Shaping a minibinder for single-strand selective monofunctional uracil DNA glycosylase

The site on this DNA repair enzyme poses a problem of mixed chemistry. A proline-rich loop offers nonpolar rings and exposed backbone, while arginines and lysines stand nearby. A binder has to cover the greasy surfaces without stranding polar groups that would otherwise be satisfied by water.

The target sequence: MKAILEAAEILRDSTNDLTDALLKDCKQIDWVYNPLDYAWKPHKEWIERFSGNGAKMLLVGMNPGHGMGNTGVPFGCPEQVRDFLSITGHEVKQPNRIHPKRTVYGLECPKPEVSGRRIWSSLAEHFATPEEVSKVLYIVNHCPLWMFNEAGQNITPDKLTGNASRELKRLCDQHLQTVVSAMGIERVIGVGRYAQKQAAALFDDIEVDWVPHPSPASPFANRNGGADWRAAFKQKLGI

The starting binder, a helical protein of 71 residues: DEFRESLRDKGFSEENIELYESLLERAMNNTPFAELEQIIQERLPDDQASMVRLLLEDYFDDPEARRLYSQ

A model of the two together, with the target as the first chain:
Amino acid sequence: MKAILEAAEILRDSTNDLTDALLKDCKQIDWVYNPLDYAWKPHKEWIERFSGNGAKMLLVGMNPGHGMGNTGVPFGCPEQVRDFLSITGHEVKQPNRIHPKRTVYGLECPKPEVSGRRIWSSLAEHFATPEEVSKVLYIVNHCPLWMFNEAGQNITPDKLTGNASRELKRLCDQHLQTVVSAMGIERVIGVGRYAQKQAAALFDDIEVDWVPHPSPASPFANRNGGADWRAAFKQKLGI
Amino acid sequence: DEFRESLRDKGFSEENIELYESLLERAMNNTPFAELEQIIQERLPDDQASMVRLLLEDYFDDPEARRLYSQ
């Protein structure tokens, strides 16, 4: 738990320090949000409540969408963060520079985030409490940054090139290695192939597997109203 | 349907939704992923191209993903 908190603080601070270099080196991005910074309080509660309960499986996402972007919680659909995780009452700040289409609404954000809802509702079908989930599974993103082009459209880390992008990857890899070591993770599951490939490049001693990404923009995740994705996800977890 | 509506919500034009549907059909007919990736890069805006590439890679660059979804 203490090691996980310290690793997150290092990642928060080092990626904050890298922001100007990313904006200079990577022509695709015009805004960089860091939910570890402006949503630190709910993220800290997430770590403190859930990282120390003996999880041996780690679910790894690529980087934040608007769920974590608003709540600071990995795959943190605002509804699930409030109602299942019971993370409430924290101030979520604004990034220093805000795109007009990407206002941060915090823990009270009314907009659902479908990928996070699919993950958390599937877990809630099997586990009665989030504490029971945390005895089995912990969740991180490989990259903590939520990035946008001039139009406010999401830019994912795989699009980035240059020296700042390589340093970002090094910091993200170092954080993931620290989490896996400190928690004694025995199995990593990437959400989508990109996350799986990042983890597989780092670990040769542990099982690295993956599930299809739950995004509603994937026709495979939408089969049978999402039921096929849910079944595949549960099967991968052994639940 | 939910697929098309999700893409409209993400700013895809009807032309680019049809392109994505065409790419899915080609992938199911065993077009090599590298060829699909080139079309994606040439025809879609950068943000849409990144998303489509990642989602197609989940299912068509990996024989295990194909088995999972062919059931």
């Amino acid at each position: 738990m203490k090691a996980i908190l310290e690793a997150a603080e290092i990642l928060r601070d080092s990626t904050n320090d890298l922001t100007d270099a990313l904006l200079k080196d990577c022509k695709q991005i015009d805004w960089v949000y860091n939910p570890l910074d402006y949503a630190w309080k709910p993220h800290k509660e997430w770590i403190e409540r859930f990282s120390g309960n003996g999880a041996k499986m780690l679910l790894v996402g690529m980087n934040p969408g608007h769920g974590m972007g608003n709540t600071g919680v990995p795959f943190g659909c605002p509804e699930q963060v409030r109602d299942f995780l019971s993370i409430t009452g924290h101030e979520v700040k604004q990034p220093n520079r805000i795109h007009p289409k990407r206002t941060v609404y915090g823990l009270e954000c009314p907009k659902p985030e479908v990928s996070g809802r699919r993950i958390w509702s599937s877990l809630a079908e099997h586990f009665a409490t989030p504490e029971e989930v945390s005895k089995v599974l912990y969740i991180v993103n490989h990259c903590p940054l939520w990035m946008f082009n001039e139009a406010g459209q999401n830019i994912t880390p795989d699009k980035l090139t240059g020296n700042a992008s390589r340093e970002l990857k090094r910091l993200c890899d170092q954080h993931l290695q620290t989490v896996v070591s400190a928690m004694g993770i025995e199995r990593v599951i990437g959400v989508g192939r990109y996350a799986q490939k990042q983890a597989a490049a780092l670990f040769d001693d542990i099982e690295v597997d993956w599930v299809p990404h739950p995004s509603p923009a994937s026709p495979f995740a939408n089969r049978n109203g999402g039921a096929d994705w849910r079944a595949a996800f549960k099967q991968k977890l052994g639940i | 349907d939910e697929f098309r509506e999700s893409l409209r919500d993400k700013g895809f034009s009807e032309e680019n939704i049809e392109l994505y549907e065409s790419l899915l059909e080609r992938a199911m007919n065993n077009t090599p992923f590298a060829e699909l990736e080139q079309i994606i890069q040439e025809r879609l805006p950068d943000d849409q191209a990144s998303m489509v590439r990642l989602l197609l890679e989940d299912y068509f660059d990996d024989p295990e993903a194909r088995r999972l979804y062919s059931q």

Every structure and outcome here is a computed prediction, untested by experiment. Each trial edits the best binder so far, called the incumbent, and is compared with it.

1. What happens on changing aspartate 58 to threonine, in the binder's fourth helix? The variant is less likely to bind, by the model. Asp58 hydrogen-bonds to the backbone of the target's Arg193 and His213 and lies against Gly192 and Trp210. With threonine, no reliable complex emerges; a neutral, branched side chain probably cannot stand in for the carboxylate. The starting design remains the incumbent.

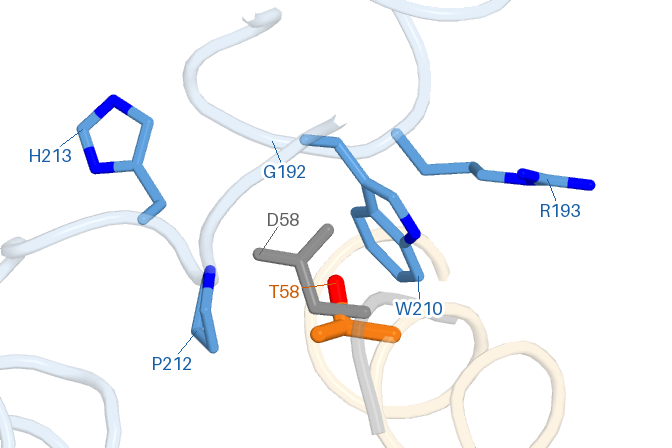
Aspartate 58 to threonine near the target's Arg193, Trp210 and His213, with the old side chain gray, the new one orange and target residues blue. In every panel, a dashed line is a polar contact in that particular model; the description keeps to bonds found in a majority of the models.

2. What about phenylalanine 3 to tyrosine, with leucine 68 to methionine? Predicted affinity is about the same. In the first helix, tyrosine covers the target's Ala217 and Pro219 as phenylalanine does, suggesting room for the hydroxyl. In the fifth, methionine gives up leucine's contact with the target's Ala232. Neither edit is kept.

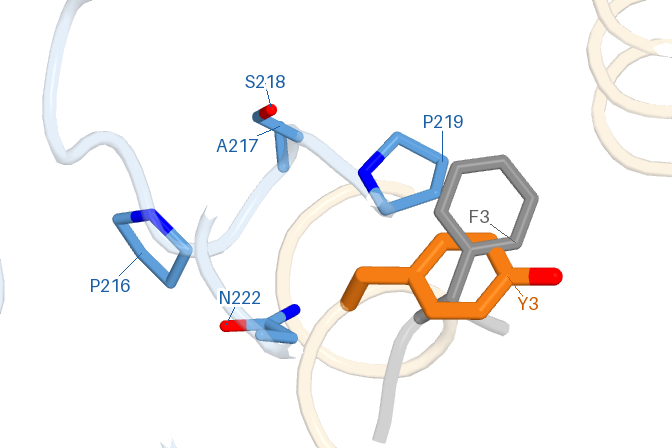
Phenylalanine 3 to tyrosine beside the target's Ala217 and Pro219.

3. How does the binder fare with lysine 10 to arginine and aspartate 58 to glutamate? It is about as likely to bind, by the model. Position 10, in the first helix, only grazes the target with either residue. Glu58 keeps the hydrogen bond to the backbone of the target's Arg193 but loses the one to His213. Retaining a carboxylate may be what makes this tolerable. The incumbent stands.

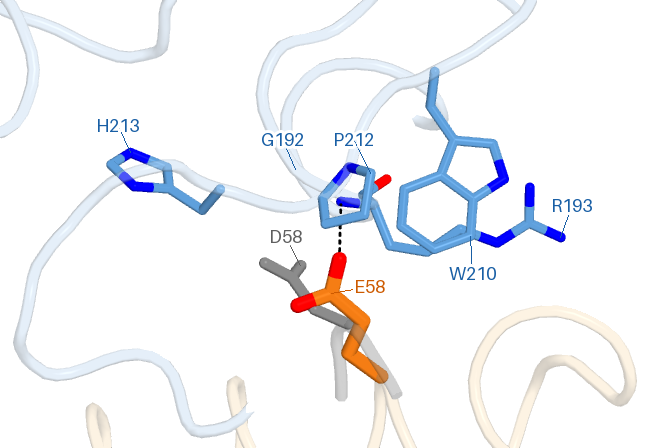
Aspartate 58 to glutamate among the target's Arg193, Trp210 and His213.

4. Does changing phenylalanine 60 to methionine matter? It is expected neither to help nor to hurt, though this is doubtful because the variant's placement on the target is uncertain. Phe60, in the fourth helix, has no consistent contact with the target, so the contacts explain little. Phenylalanine stays.

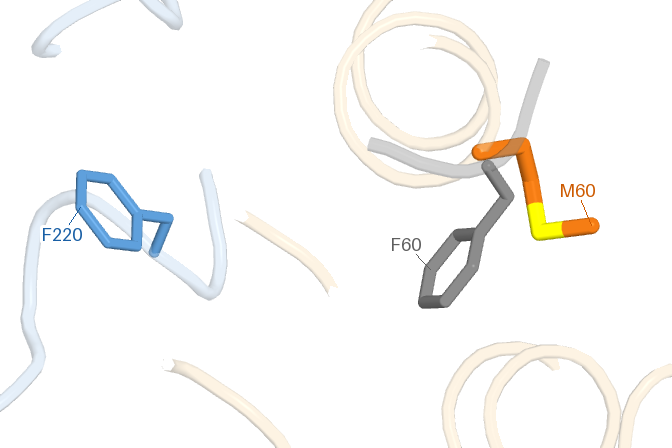
Phenylalanine 60 to methionine, shown with the target's Phe220.

5. What follows from leucine 24 to isoleucine plus aspartate 58 to tyrosine? Predicted affinity is lower. Leu24, in the second helix, rests on the target's Pro219, and the variant finds no dependable binding position. A bulky ring replacing the backbone-binding carboxylate is a plausible cause, but the edits cannot be separated. Both are dropped.

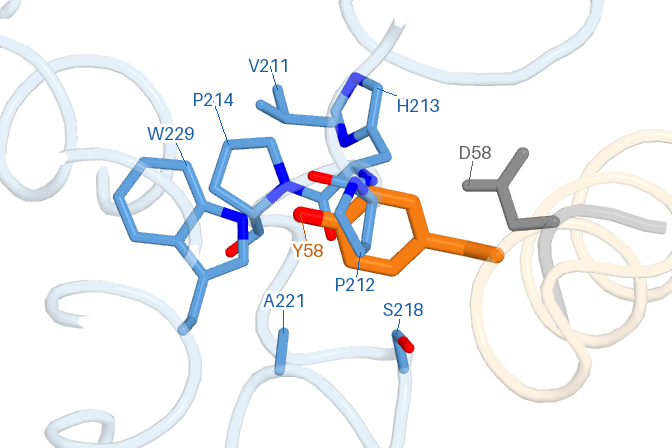
Aspartate 58 to tyrosine, laid onto the earlier design's pose, near the target's Pro212, His213 and Trp229.

6. What is the effect of leucine 24 to threonine, aspartate 47 to valine and tyrosine 59 to leucine? The combination is expected to help. Thr24 still meets the target's Pro219, and Val47, in the fourth helix, touches the target's Gln153 without aspartate's charge. Leu59 gives up tyrosine's contacts with the target's Pro212 and Phe220. Meanwhile, binder Phe3 gains the target's Ser218 and Asn222, and binder Leu7 reaches Ala217. The first helix may sit more snugly, though no single edit can be credited. All three enter the new incumbent.

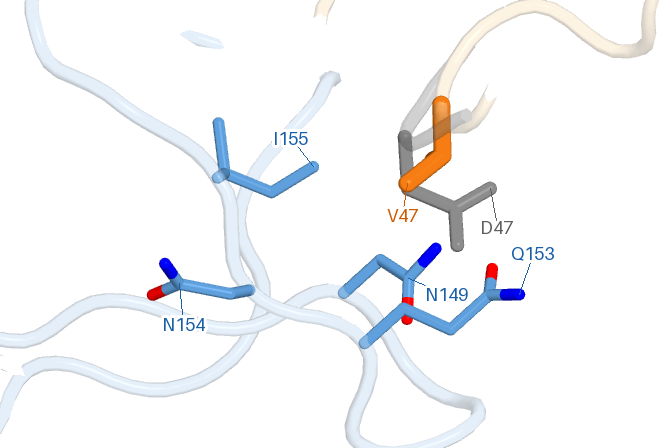
Aspartate 47 to valine beside the target's Gln153 and Asn154.

7. How do aspartate 58 to glutamine and aspartate 61 to glutamine work together? The variant is far less likely to bind, by the model. In the incumbent, Asp58 holds the target's backbone, and Asp61, a helical turn away, forms a salt bridge with the target's Arg193. The amide version yields no trustworthy pose, possibly because it withdraws negative charge from a basic patch. Both aspartates stay.

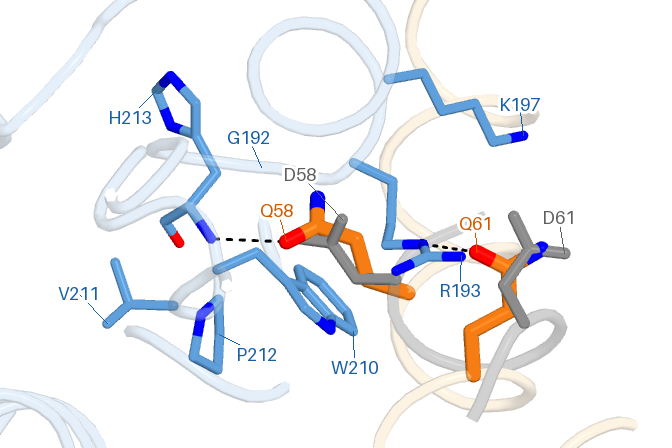
Aspartate 58 to glutamine and aspartate 61 to glutamine near the target's Arg193, Lys197 and His213.

8. What comes of changing leucine 55 to isoleucine? Predicted affinity is much lower. Leu55 extends from the fourth helix to the target's His213, Ala217 and Ser218, whereas the isoleucine variant cannot be placed with confidence. Isoleucine is the same size but branches closer to the backbone, so shape appears to matter here beyond greasiness. Leucine is retained.

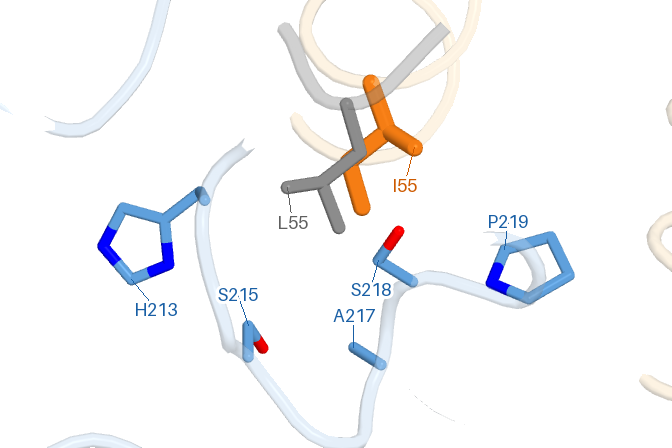
Leucine 55 to isoleucine against the target's His213, Ala217 and Ser218.

9. What about glutamate 2 to leucine and serine 6 to threonine, both in the first helix? Together they are expected to help greatly. Position 2 trades a salt bridge with the target's Arg118 for packing on Pro216. Thr6 keeps serine's contact with that proline and adds the target's Ala217. Covering this nonpolar loop may be worth more than an exposed ion pair, even though a few contacts elsewhere lapse. Both edits are carried forward.

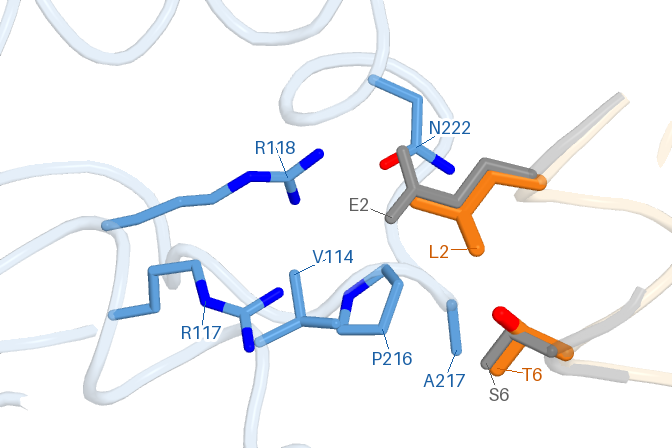
Glutamate 2 to leucine and serine 6 to threonine near the target's Arg118, Pro216 and Ala217.

10. How does leucine 55 to phenylalanine fare alongside alanine 65 to arginine? This binder is less likely to bind, by the model. Phe55 touches the same target residues as leucine, and Arg65, in the fifth helix, reaches beyond the target's Phe220 to Trp210 and Pro212. However, binder Asp58 loses its bond to the target's His213 backbone, and binder Arg53 comes near the like-charged target Lys159. The added bulk may shift the fourth helix. The incumbent is unchanged.

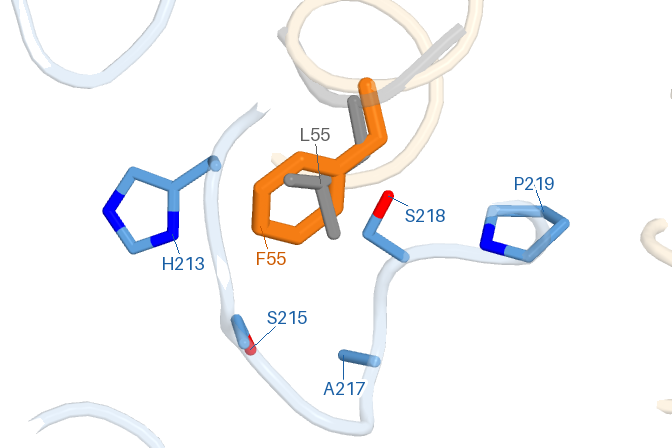
Leucine 55 to phenylalanine beside the target's His213, Ser215, Ala217 and Ser218.

11. What results from leucine 7 to tryptophan, aspartate 58 to glutamine and alanine 65 to tyrosine? Predicted affinity drops sharply. Leu7 skims the target's Ala217, Ala65 lies against the target's Phe220, and Asp58 bonds to backbone. The variant has no convincing docked arrangement. Crowding by the new rings, loss of the carboxylate, or both could be responsible. None is adopted.

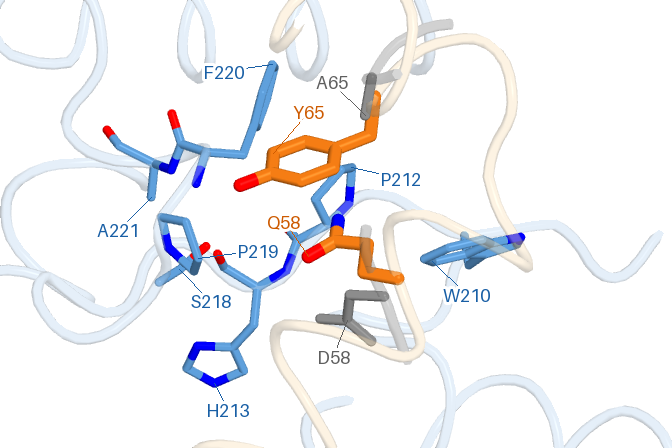
Aspartate 58 to glutamine and alanine 65 to tyrosine, laid onto the earlier design's pose, near the target's Trp210, His213 and Phe220.

12. And phenylalanine 3 to isoleucine, with tyrosine 69 to histidine? These edits are expected to hurt. Ile3 keeps the target's Ala217 and Pro219 but misses Ser218. In the fifth helix, Tyr69 lies against the target's Phe220 and Arg223, while histidine only brushes Arg223. Binder Tyr20, Met51 and Leu55 also lose contacts, suggesting a looser fit around the loop. The incumbent holds.

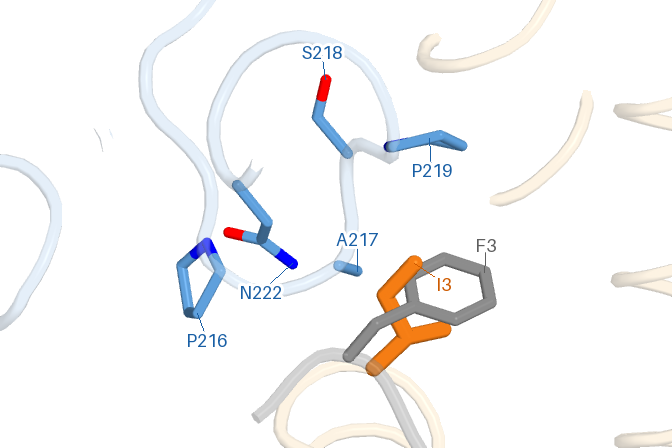
Phenylalanine 3 to isoleucine by the target's Ala217, Ser218 and Pro219.

13. What does changing aspartate 62 to serine do? Predicted affinity is much higher. Both residues touch the target's Trp210 from the loop after the binder's fourth helix. Elsewhere, binder Leu2 gains the target's Asn222, and binder Leu68 loses a backbone hydrogen bond to Arg223. These shifts hardly explain so large a gain; a small neutral residue may simply cost less to shield from water beside the tryptophan. Ser62 joins the incumbent.

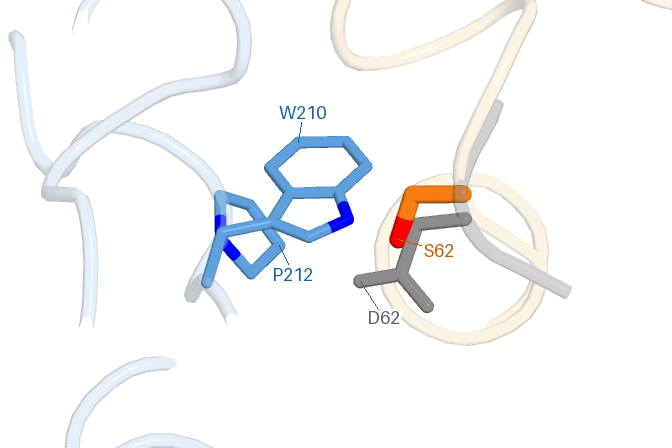
Aspartate 62 to serine next to the target's Trp210 and Pro212.

14. How does the design respond to phenylalanine 3 to alanine and leucine 7 to lysine? It becomes much less likely to bind, by the model. Phe3 spans the target's Ala217, Ser218 and Pro219, with Leu7 also on Ala217. No reliable pose remains, probably because the pair strips away nonpolar cover and puts a charge in its place. Both edits are discarded.

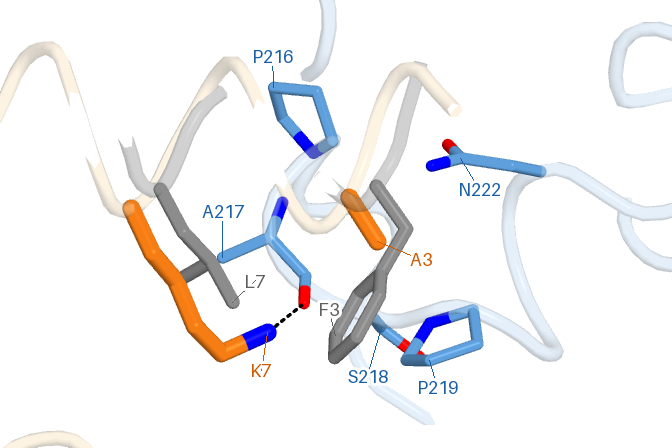
Phenylalanine 3 to alanine and leucine 7 to lysine near the target's Pro216, Ala217 and Pro219.

15. What about tyrosine 20 to alanine together with glutamate 64 to arginine? The pair is expected to hurt badly. From the second helix, Tyr20 hydrogen-bonds to the backbone of the target's Ala217 and leans on Pro219; Glu64, in the fifth, touches the target's Ala232. The variant's binding position is unresolved. Alanine offers neither hydroxyl nor ring, but the charge reversal could contribute too. The incumbent stays.

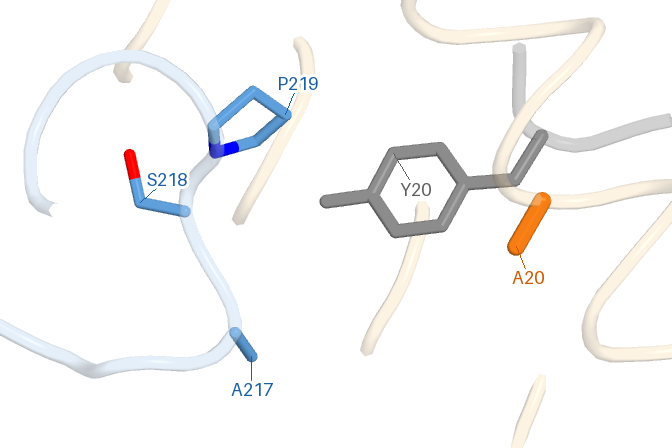
Tyrosine 20 to alanine beside the target's Ala217, Ser218 and Pro219.

16. What happens with leucine 2 to glutamate and serine 62 to aspartate, both starting residues? Predicted affinity is far lower. Glu2 merely grazes the target's Pro216 and Asn222, where leucine packs, and does not recover its salt bridge to Arg118. Asp62 sits against the target's Trp210 and Pro212. The result agrees with trials 9 and 13, suggesting that acids suit these nonpolar surfaces poorly. Leu2 and Ser62 remain.

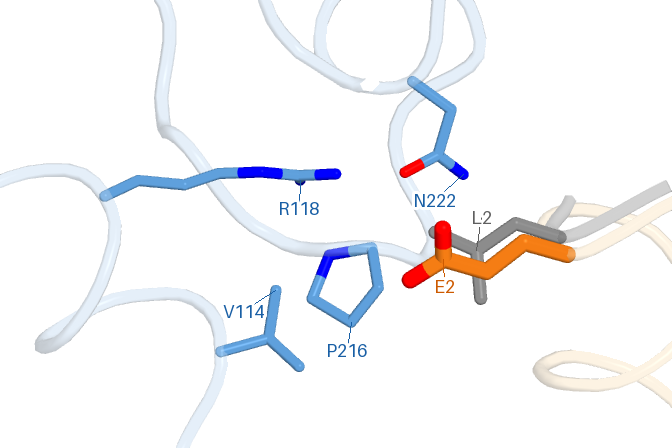
Leucine 2 to glutamate near the target's Arg118, Pro216 and Asn222.

17. What does leucine 55 to phenylalanine do on its own? Binding is less likely, by the model. The ring meets the target's His213, Ser215, Ala217 and Ser218, just as leucine does. Some contacts appear elsewhere, but binder Leu54 loses the target's Tyr194 and binder Leu2 loses Asn222. Taken with the isoleucine result, this suggests a space fitted to leucine's shape. The edit is not kept.

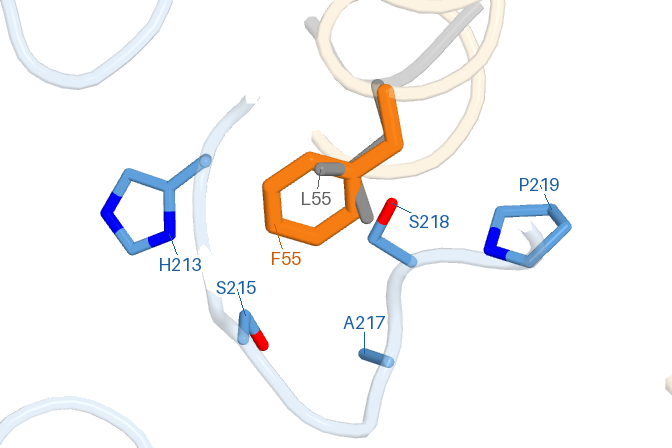
Leucine 55 to phenylalanine among the target's His213, Ser215, Ala217 and Ser218.

18. What is the effect of leucine 2 to methionine, alanine 65 to valine and leucine 68 to alanine? Predicted affinity hardly changes. Met2 keeps the target's Pro216 and swaps Asn222 for Val114, while Val65 and Ala68 both stay on the target's Phe220. Binder Glu64 gains a salt bridge to the target's Lys236 as binder Asp61 loses its own to Arg193. The gains and losses may cancel, and the incumbent stands.

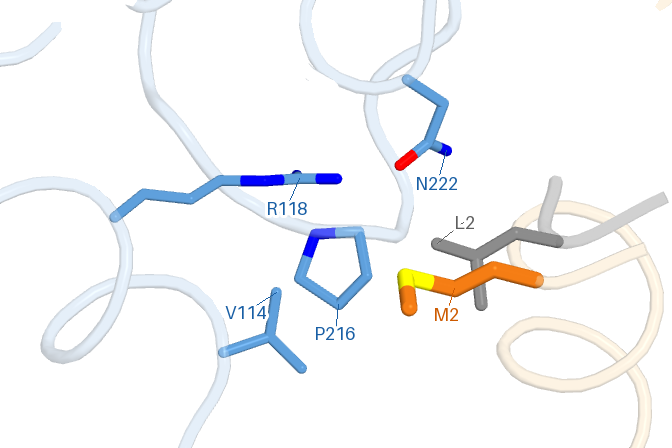
Leucine 2 to methionine near the target's Val114, Pro216 and Asn222.

The best design overall is the incumbent from trial 13, carrying Leu2, Thr6, Thr24, Val47, Leu59 and Ser62. Its modelled interface is confident, and its predicted affinity is far higher than the starting design's.

Its sequence: DLFRETLRDKGFSEENIELYESLTERAMNNTPFAELEQIIQERLPDVQASMVRLLLEDLFDSPEARRLYSQ

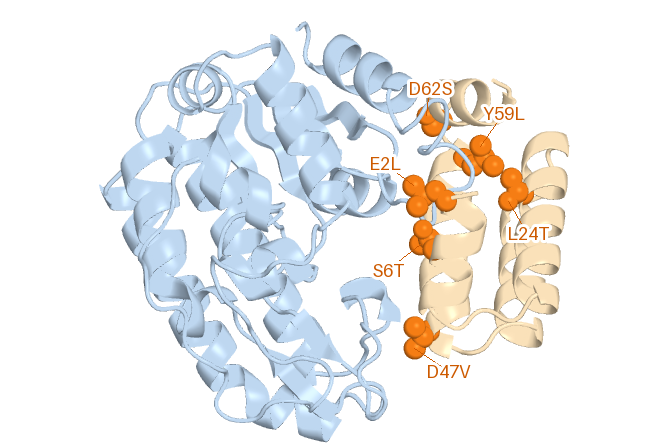
The whole final complex, with the target pale blue, the binder pale orange and the side chains that differ from the start as orange spheres.

The predictions favor a binder that wraps the target's loop from Pro216 to Pro219 in mostly nonpolar side chains. That means leucine or perhaps methionine at binder position 2, an aromatic ring at 3, threonine at 6, leucine at 7 and a tyrosine at 20 that can bond to backbone, although these preferences come from combined edits. The case for leucine at 55 is more direct, since isoleucine and phenylalanine each lower predicted affinity alone.

Negative charge is favored where it has a partner. Binder position 58 calls for a carboxylate facing the backbone of the target's Arg193 and His213, and binder Glu57 and Asp61 pair with the target's Lys197 and Arg193. Beside the target's Trp210, a small neutral serine is preferred at binder position 62. The predictions argue against acids at binder positions 2 and 62, neutral replacements at 58, a reshaped side chain at 55, and stripping away the rings that cover the target's loop.